# Mutating a nanobody against bacterial ribonuclease P protein

Our target is the protein component of bacterial ribonuclease P: MIGIKVKGSFRFTKKQRITYPQDFRRVMKLGRRLSSQNFVLFLKRNDHLFHRLGVVIKKEIGPATFRNRMKRYLREFFRLHRHQIKGSYDIILMVKKGCSINRYQEAEEELKKLFVI

We start from this nanobody, numbered sequentially along the chain: QVQLQESGGGLVQAGGSLRLSCAASGSTFDILSMGWYRQAPGKQRELVAHSNKLGFTRYADSVKGRFTISRDNAKNTVYLQMNSLKPEDTAVYYCNARTVSRRSGRIDYWGQGTQVTVSS

Modelled complex:
């Protein structure tokens, strides 16, 4: 019986999400930050031995359809690329006011530059 | 509006070490990452190492374990420590800064290059 979970390495599970408001506050206040044109990255080392993702998209960013699409792009990026990010971090991606992203590829290109991958 | 000044190149024997420096000046607030590419005669320019202000790094496979990129964020300066140098590391090394304009996409800035020659 092979116990290796090869396919599970690309899944974005509940444990890989930052969910509690206090965790968001801690990462955003105590972590380090870096901005790109459309995103703000907040980064804080964790002890989970895997990355966790939080997404912040305020209602003022756009209609619900746009905000949900941006959530999908950020989660898809994390699912596909998190293993290329060395370390173990709580990662918050915030969408900036005036975001001009219309396609997943545009988000992916900008995020790869942000993470140097 | 970004100017890049490399230093630290030269001639070294195989197995030796060199440390390259690159300082950015001008309008540096939009710099996301800085690093190094190299170009040997007759070959295309290739990535050596890149790093952002938070310390995320990427290395070419050919230099992994031998080269270390580091940053001094206060000085907008990036360093490349090159250990265990081999003749195939001989190239012109170019500093690169990657920026993202607010409206028109990214802009790459390049230094003039510094020669690294590794003798047998």
């Amino acid at each position: 019986m092979i116990g290796i979970k090869v396919k599970g390495s690309f899944r974005f599970t509940k444990k890989q999400r930052i969910t509690y408001p206090q965790d968001f506050r801690r990462v955003m206040k105590l972590g380090r930050r870096l901005s790109s044109q459309n995103f703000v990255l907040f980064l804080k080392r964790n002890d989970h031995l895997f990355h966790r993702l939080g997404v912040v998209i305020k209602k003022e960013i756009g209609p619900a359809t746009f905000r949900n699409r941006m959530k999908r792009y950020l989660r898809e990026f994390f699912r596909l690329h998190r293993h290329q990010i060395k370390g173990s971090y709580d990662i918050i991606l915030m969408v900036k006011k005036g975001c001009s992203i219309n396609r997943y590829q545009e988000a992916e290109e900008e995020l790869k530059k942000l993470f140097v991958i | 509006q970004v100017q890049l000044q490399e230093s630290g190149g030269g001639l070294v024997q195989a197995g030796g070490s060199l440390r390259l420096s690159c300082a950015a000046s001008g309008s540096t607030f939009d710099i996301l990452s800085m690093g190094w590419y190299r170009q040997a005669p007759g070959k295309q320019r290739e990535l050596v190492a890149h790093s952002n202000k938070l310390g995320f790094t990427r290395y070419a496979d050919s230099v992994k374990g031998r080269f270390t990129i580091s940053r001094d964020n206060a000085k907008n300066t990036v360093y490349l420590q090159m250990n265990s140098l081999k003749p195939e590391d001989t190239a012109v090394y170019y500093c690169n800064a990657r920026t993202v304009s607010r409206r028109s996409g990214r802009i790459d800035y390049w230094g003039q290059g510094t020669q690294v020659t590794v003798s047998s």

Every structure and outcome we discuss is computed by a model, and none comes from an experiment.

## F56→L and I107→L

We begin with F56→L in CDR2 and I107→L in CDR3, and the mutant ranks higher than the starting design. F56 lies against the target's L43, I85, Y89, F115 and V116, and the smaller leucine keeps L43, Y89 and F115. At 107, previously without a steady contact, leucine grazes target K113. This greasy patch evidently needs no aromatic ring, though we cannot credit either mutation alone. The mutant becomes our parent sequence.

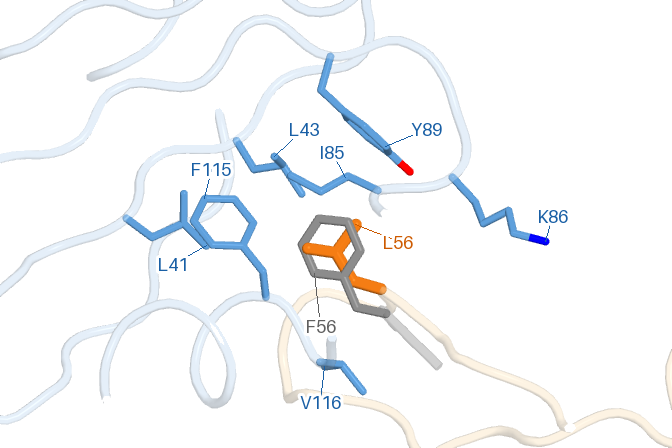
F56→L near target L43, Y89 and F115, with the old side chain gray, the new one orange and target residues blue. Here and below, any dashes link polar atoms that lie close in one sampled model; the text counts only contacts that most of the models share.

## L54→F

Next comes L54→F in CDR2, which scores far below the parent sequence. L54 nestles among target R32, R33, L34, L41 and L43, and its backbone hydrogen-bonds to R32. With phenylalanine, the model cannot place the binder reliably. The ring is probably too bulky here, so we keep leucine.

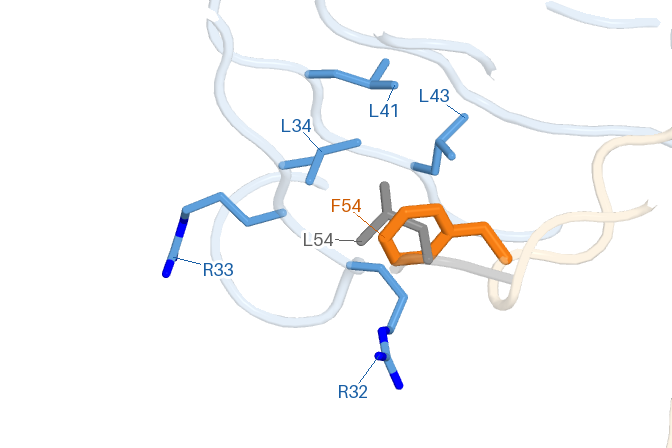
L54→F beside target R32, R33, L34, L41 and L43.

## L54→I and V100→L

Pairing L54→I with V100→L in CDR3 leaves the ranking about the same. Isoleucine, matching leucine in size, preserves its packing and its backbone bond to target R32. Residue 100 trades target Q37 for E110. Neither mutation is carried forward.

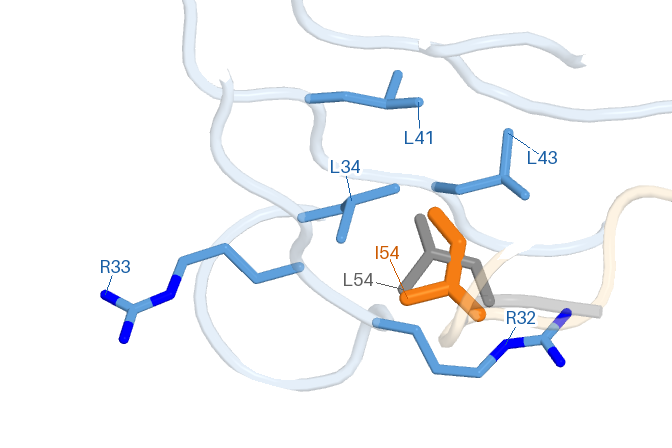
L54→I among target R32, R33, L34, L41 and L43.

## L32→I and R102→K

L32→I in CDR1 with R102→K in CDR3 is predicted to be tolerated, with little change. The binder's L32 now rests on target L34, and isoleucine adds K113. Lysine brushes target Q37, where arginine had no stable partner, and binder L56 picks up target I85. More contacts bring no clear gain, and the parent sequence stays.

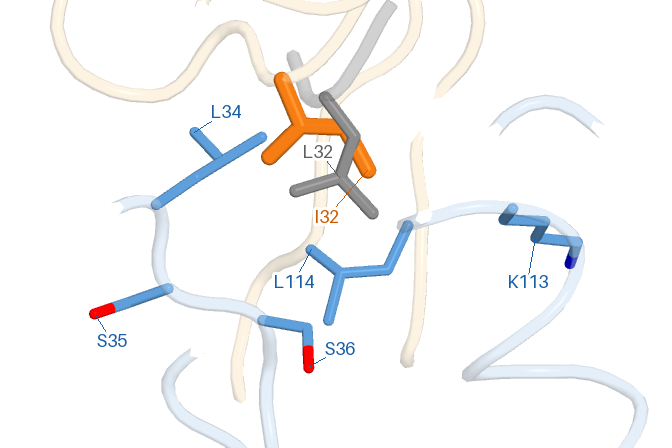
L32→I near target L34, K113 and L114.

## L54→P

With L54→P, predicted affinity decreases sharply. No convincing complex forms, so we reject it. Proline constrains the backbone and has no amide hydrogen, which could disturb the bond to target R32. It also lacks leucine's reach toward target L41 and L43.

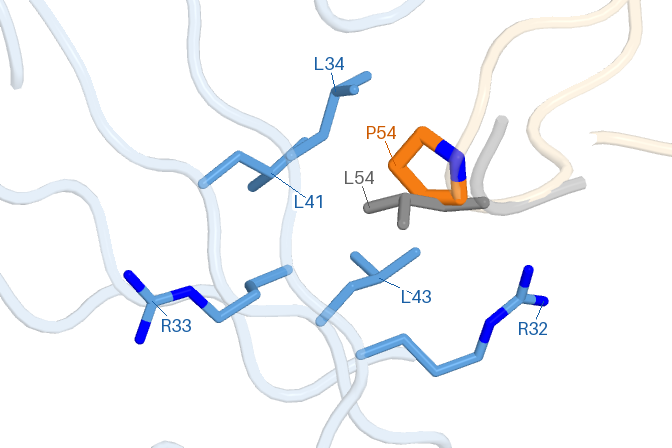
L54→P laid onto the earlier pose, beside target R32, L41 and L43.

## S51→P and R102→E

Now take S51→P in CDR2 and R102→E: this mutant ranks far lower. S51 only skims target V116 and R102 has no steady contact, yet the binder's placement becomes uncertain. Proline may distort the start of CDR2, or the charge reversal may matter. We cannot separate them, and drop both.

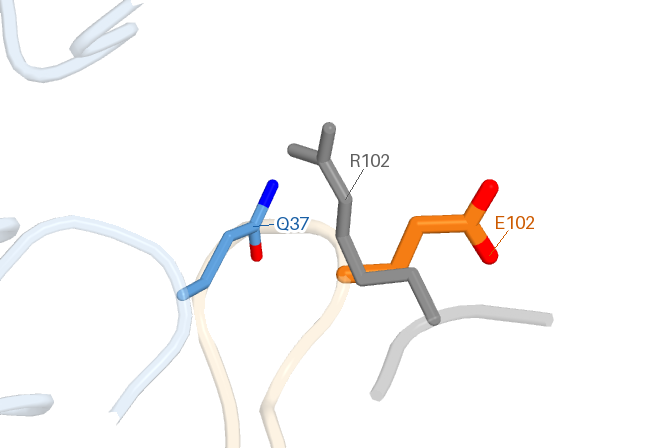
R102→E laid onto the earlier pose, near target Q37.

## N52→G and T99→D

N52→G in CDR2 plus T99→D in CDR3 is predicted to be severely damaging. N52 sits against target L34 and V116 and hydrogen-bonds to the backbone of L114, while T99 has no lasting contact. The mutant finds no dependable pose and is discarded. Losing the asparagine side chain is a plausible cause, though the aspartate could contribute.

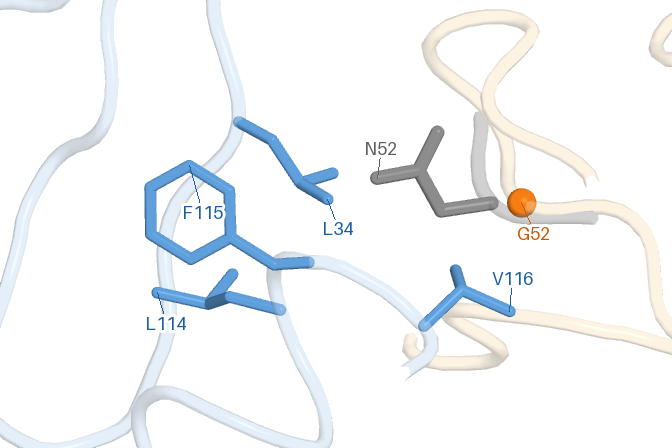
N52→G beside target L34, L114 and V116.

## L32→K and S33→A

The CDR1 pair L32→K and S33→A scores far below the parent sequence. L32 leans on target L34, and S33 lightly meets V116. With both replaced, the model settles on no clear arrangement. A positive charge may suit this leucine-lined spot near target K113 poorly, but the lost serine hydroxyl is also a suspect. We keep neither.

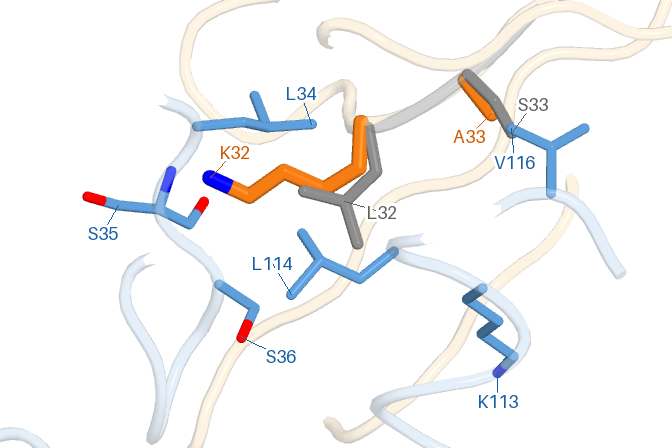
L32→K and S33→A laid onto the earlier pose, near target L34, K113 and V116.

## L54→F and L56→F

When we combine L54→F and L56→F, predicted affinity decreases steeply. Both leucines normally meet target L43, and with two rings there is no trustworthy pose. The starting design accommodated F56, whereas F54 alone already loses the pose, so position 54 is the likely cause. The parent sequence stands.

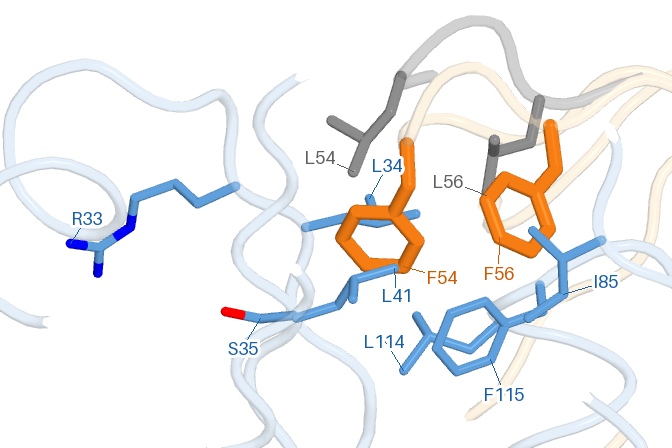
L54→F and L56→F laid onto the earlier pose, near target L34, L41 and F115.

## L32→I and V100→T

The mutant with L32→I and V100→T ranks level with the parent sequence. I32 again touches target L34 and K113. Threonine, shaped like valine but polar, moves from target Q37 to S36, while binder R102 settles against Q37. Position 100 appears permissive, but we adopt neither mutation.

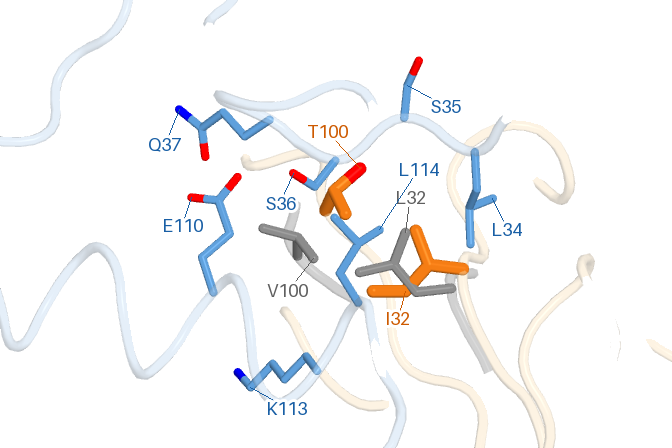
L32→I and V100→T near target L34, S36, Q37 and K113.

## R58→D

On its own, R58→D in CDR2 is predicted to be highly damaging. Arginine makes only glancing contact with target V116 and I117, yet aspartate leaves the complex ill-defined. Those contacts hardly explain so large an effect; length or positive charge may matter. Arginine stays.

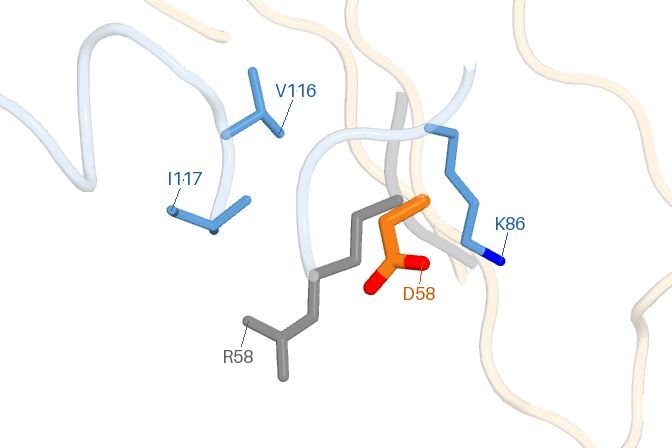
R58→D laid onto the earlier pose, near target K86, V116 and I117.

## R58→Y

R58→Y ranks far lower than the parent sequence. Tyrosine offers a ring to target V116 and I117, but no reliable pose emerges, and we set it aside. Since tyrosine is neutral, the difficulty at 58 seems to go beyond introducing an acid.

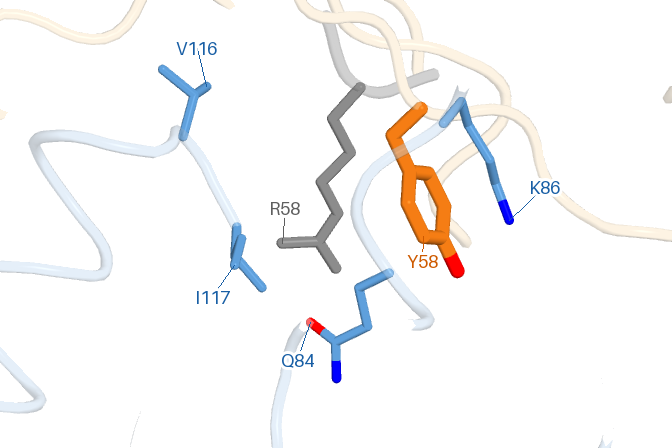
R58→Y near target K86, V116 and I117.

## R58→K and D108→E

For R58→K with D108→E in CDR3, predicted affinity increases. Lysine keeps the light touch on target V116 and I117, and neither acid at 108 holds a target contact. These contacts do not explain the gain, and either mutation could be responsible. Still, lysine fits the idea that 58 prefers a long, flexible, positive side chain. This is our new parent sequence.

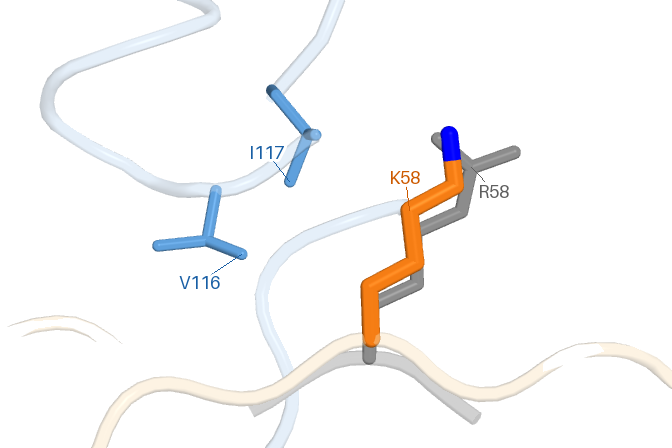
R58→K beside target V116 and I117.

## L32→Y and L56→I

Together, L32→Y and L56→I score far below the parent sequence. By now L32 contacts target L34, K113 and L114, while L56 lies on L43, Y89 and F115. The mutant cannot be positioned with confidence and is dropped. Tyrosine may crowd its site, or isoleucine, branching close to the backbone, may fit its patch badly.

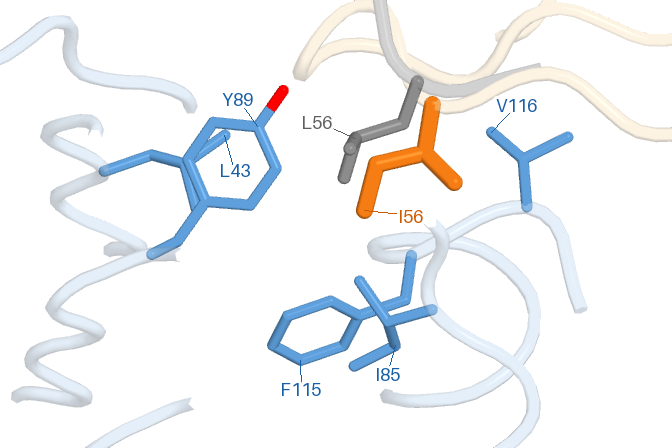
L56→I laid onto the earlier pose, near target L43, Y89 and F115.

## G55→Y and K58→W

Here we try G55→Y and K58→W, both in CDR2, and the mutant ranks much lower. G55 just reaches target R32, and K58 skirts V116 and I117. With the aromatics, no credible pose remains. Tryptophan echoes the earlier tyrosine at 58, but the loop may also need glycine's flexibility. Neither is retained.

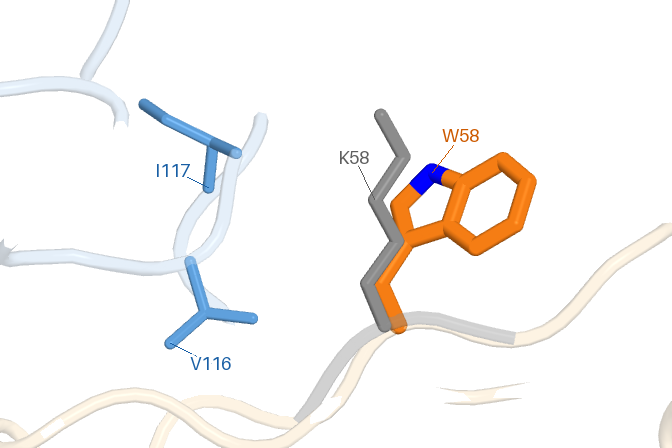
K58→W laid onto the earlier pose, beside target V116 and I117.

## L32→V and S101→G

L32→V with S101→G in CDR3 scores below the parent sequence. The pose survives, but the shorter valine loses target K113 while keeping L34 and L114. Glycine gives up serine's hydrogen bond to target Q37, and binder V100 also slips off Q37. Either trimmed side chain could account for the decline, so we keep both originals.

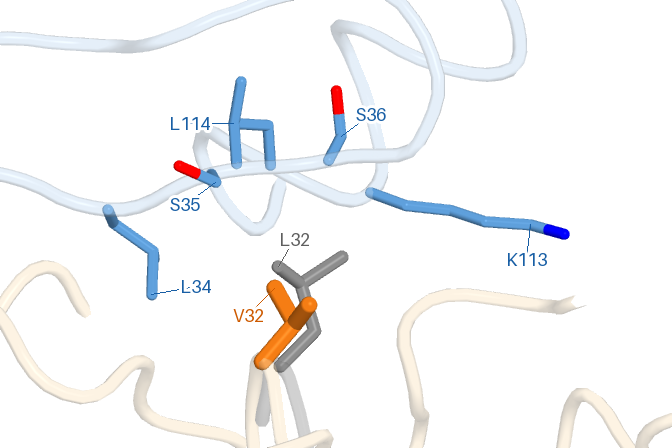
L32→V near target L34, K113 and L114.

## R106→I

The single mutation R106→I in CDR3 is predicted to be advantageous. Arginine has no steady partner, whereas isoleucine rests against target K113. Binder R102 gains a backbone hydrogen bond to target Q37, although V100 leaves that residue. Isoleucine probably covers the lysine's hydrocarbon stem while removing a nearby like charge. We carry it forward.

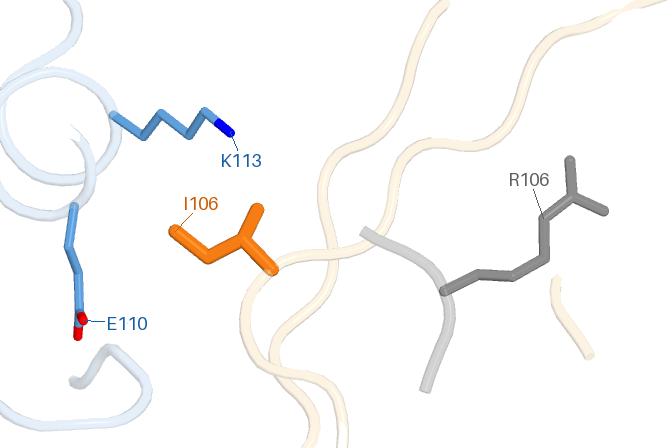
R106→I near target E110 and K113, with the old binder laid onto the new pose.

## The resulting design

Our best design carries F56→L, R58→K, R106→I, I107→L and D108→E. It ranks far higher than the start, and its interface is predicted with confidence.

Its sequence is: QVQLQESGGGLVQAGGSLRLSCAASGSTFDILSMGWYRQAPGKQRELVAHSNKLGLTKYADSVKGRFTISRDNAKNTVYLQMNSLKPEDTAVYYCNARTVSRRSGILEYWGQGTQVTVSS

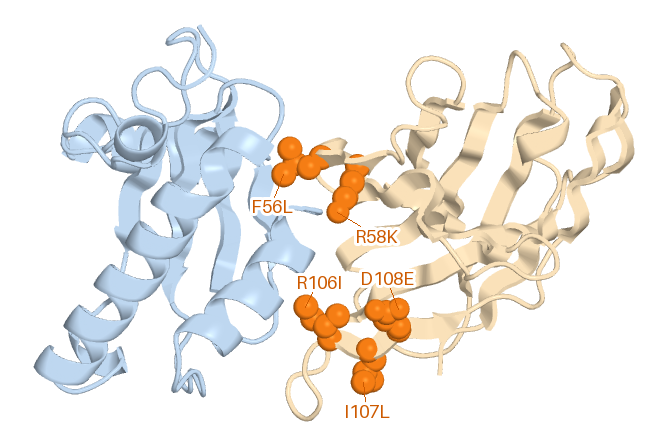
The whole final complex, with the target pale blue, the binder pale orange and side chains that differ from the start as orange spheres.

## What this target wants from a binder

The predictions favor an interface centred on CDR2, covering a hydrophobic patch that includes target L34, L41, L43, Y89, F115 and V116. Binder position 54 wants leucine or isoleucine, with the backbones of 53 and 54 bonding to target R32. Leucine suits 56, and N52 supplies a hydrogen bond to the backbone of target L114. At 58, they favor lysine or arginine beside target V116 and I117.

Around that core, the predictions favor leucine or isoleucine at binder 32 and isoleucine at 106, both near target K113. Binder 100 accepts valine, leucine or threonine, while 101 and 102 can offer hydrogen bonds to target Q37. Binder R102 ends up near the like-charged target K96, a possible weakness.

The clearest things to avoid are phenylalanine or proline at 54 and aspartate or tyrosine at 58. Proline at 51, glycine at 52, tyrosine at 55, isoleucine at 56, and lysine, tyrosine or valine at 32 also deserve caution, though each ranks lower only in combination with another mutation.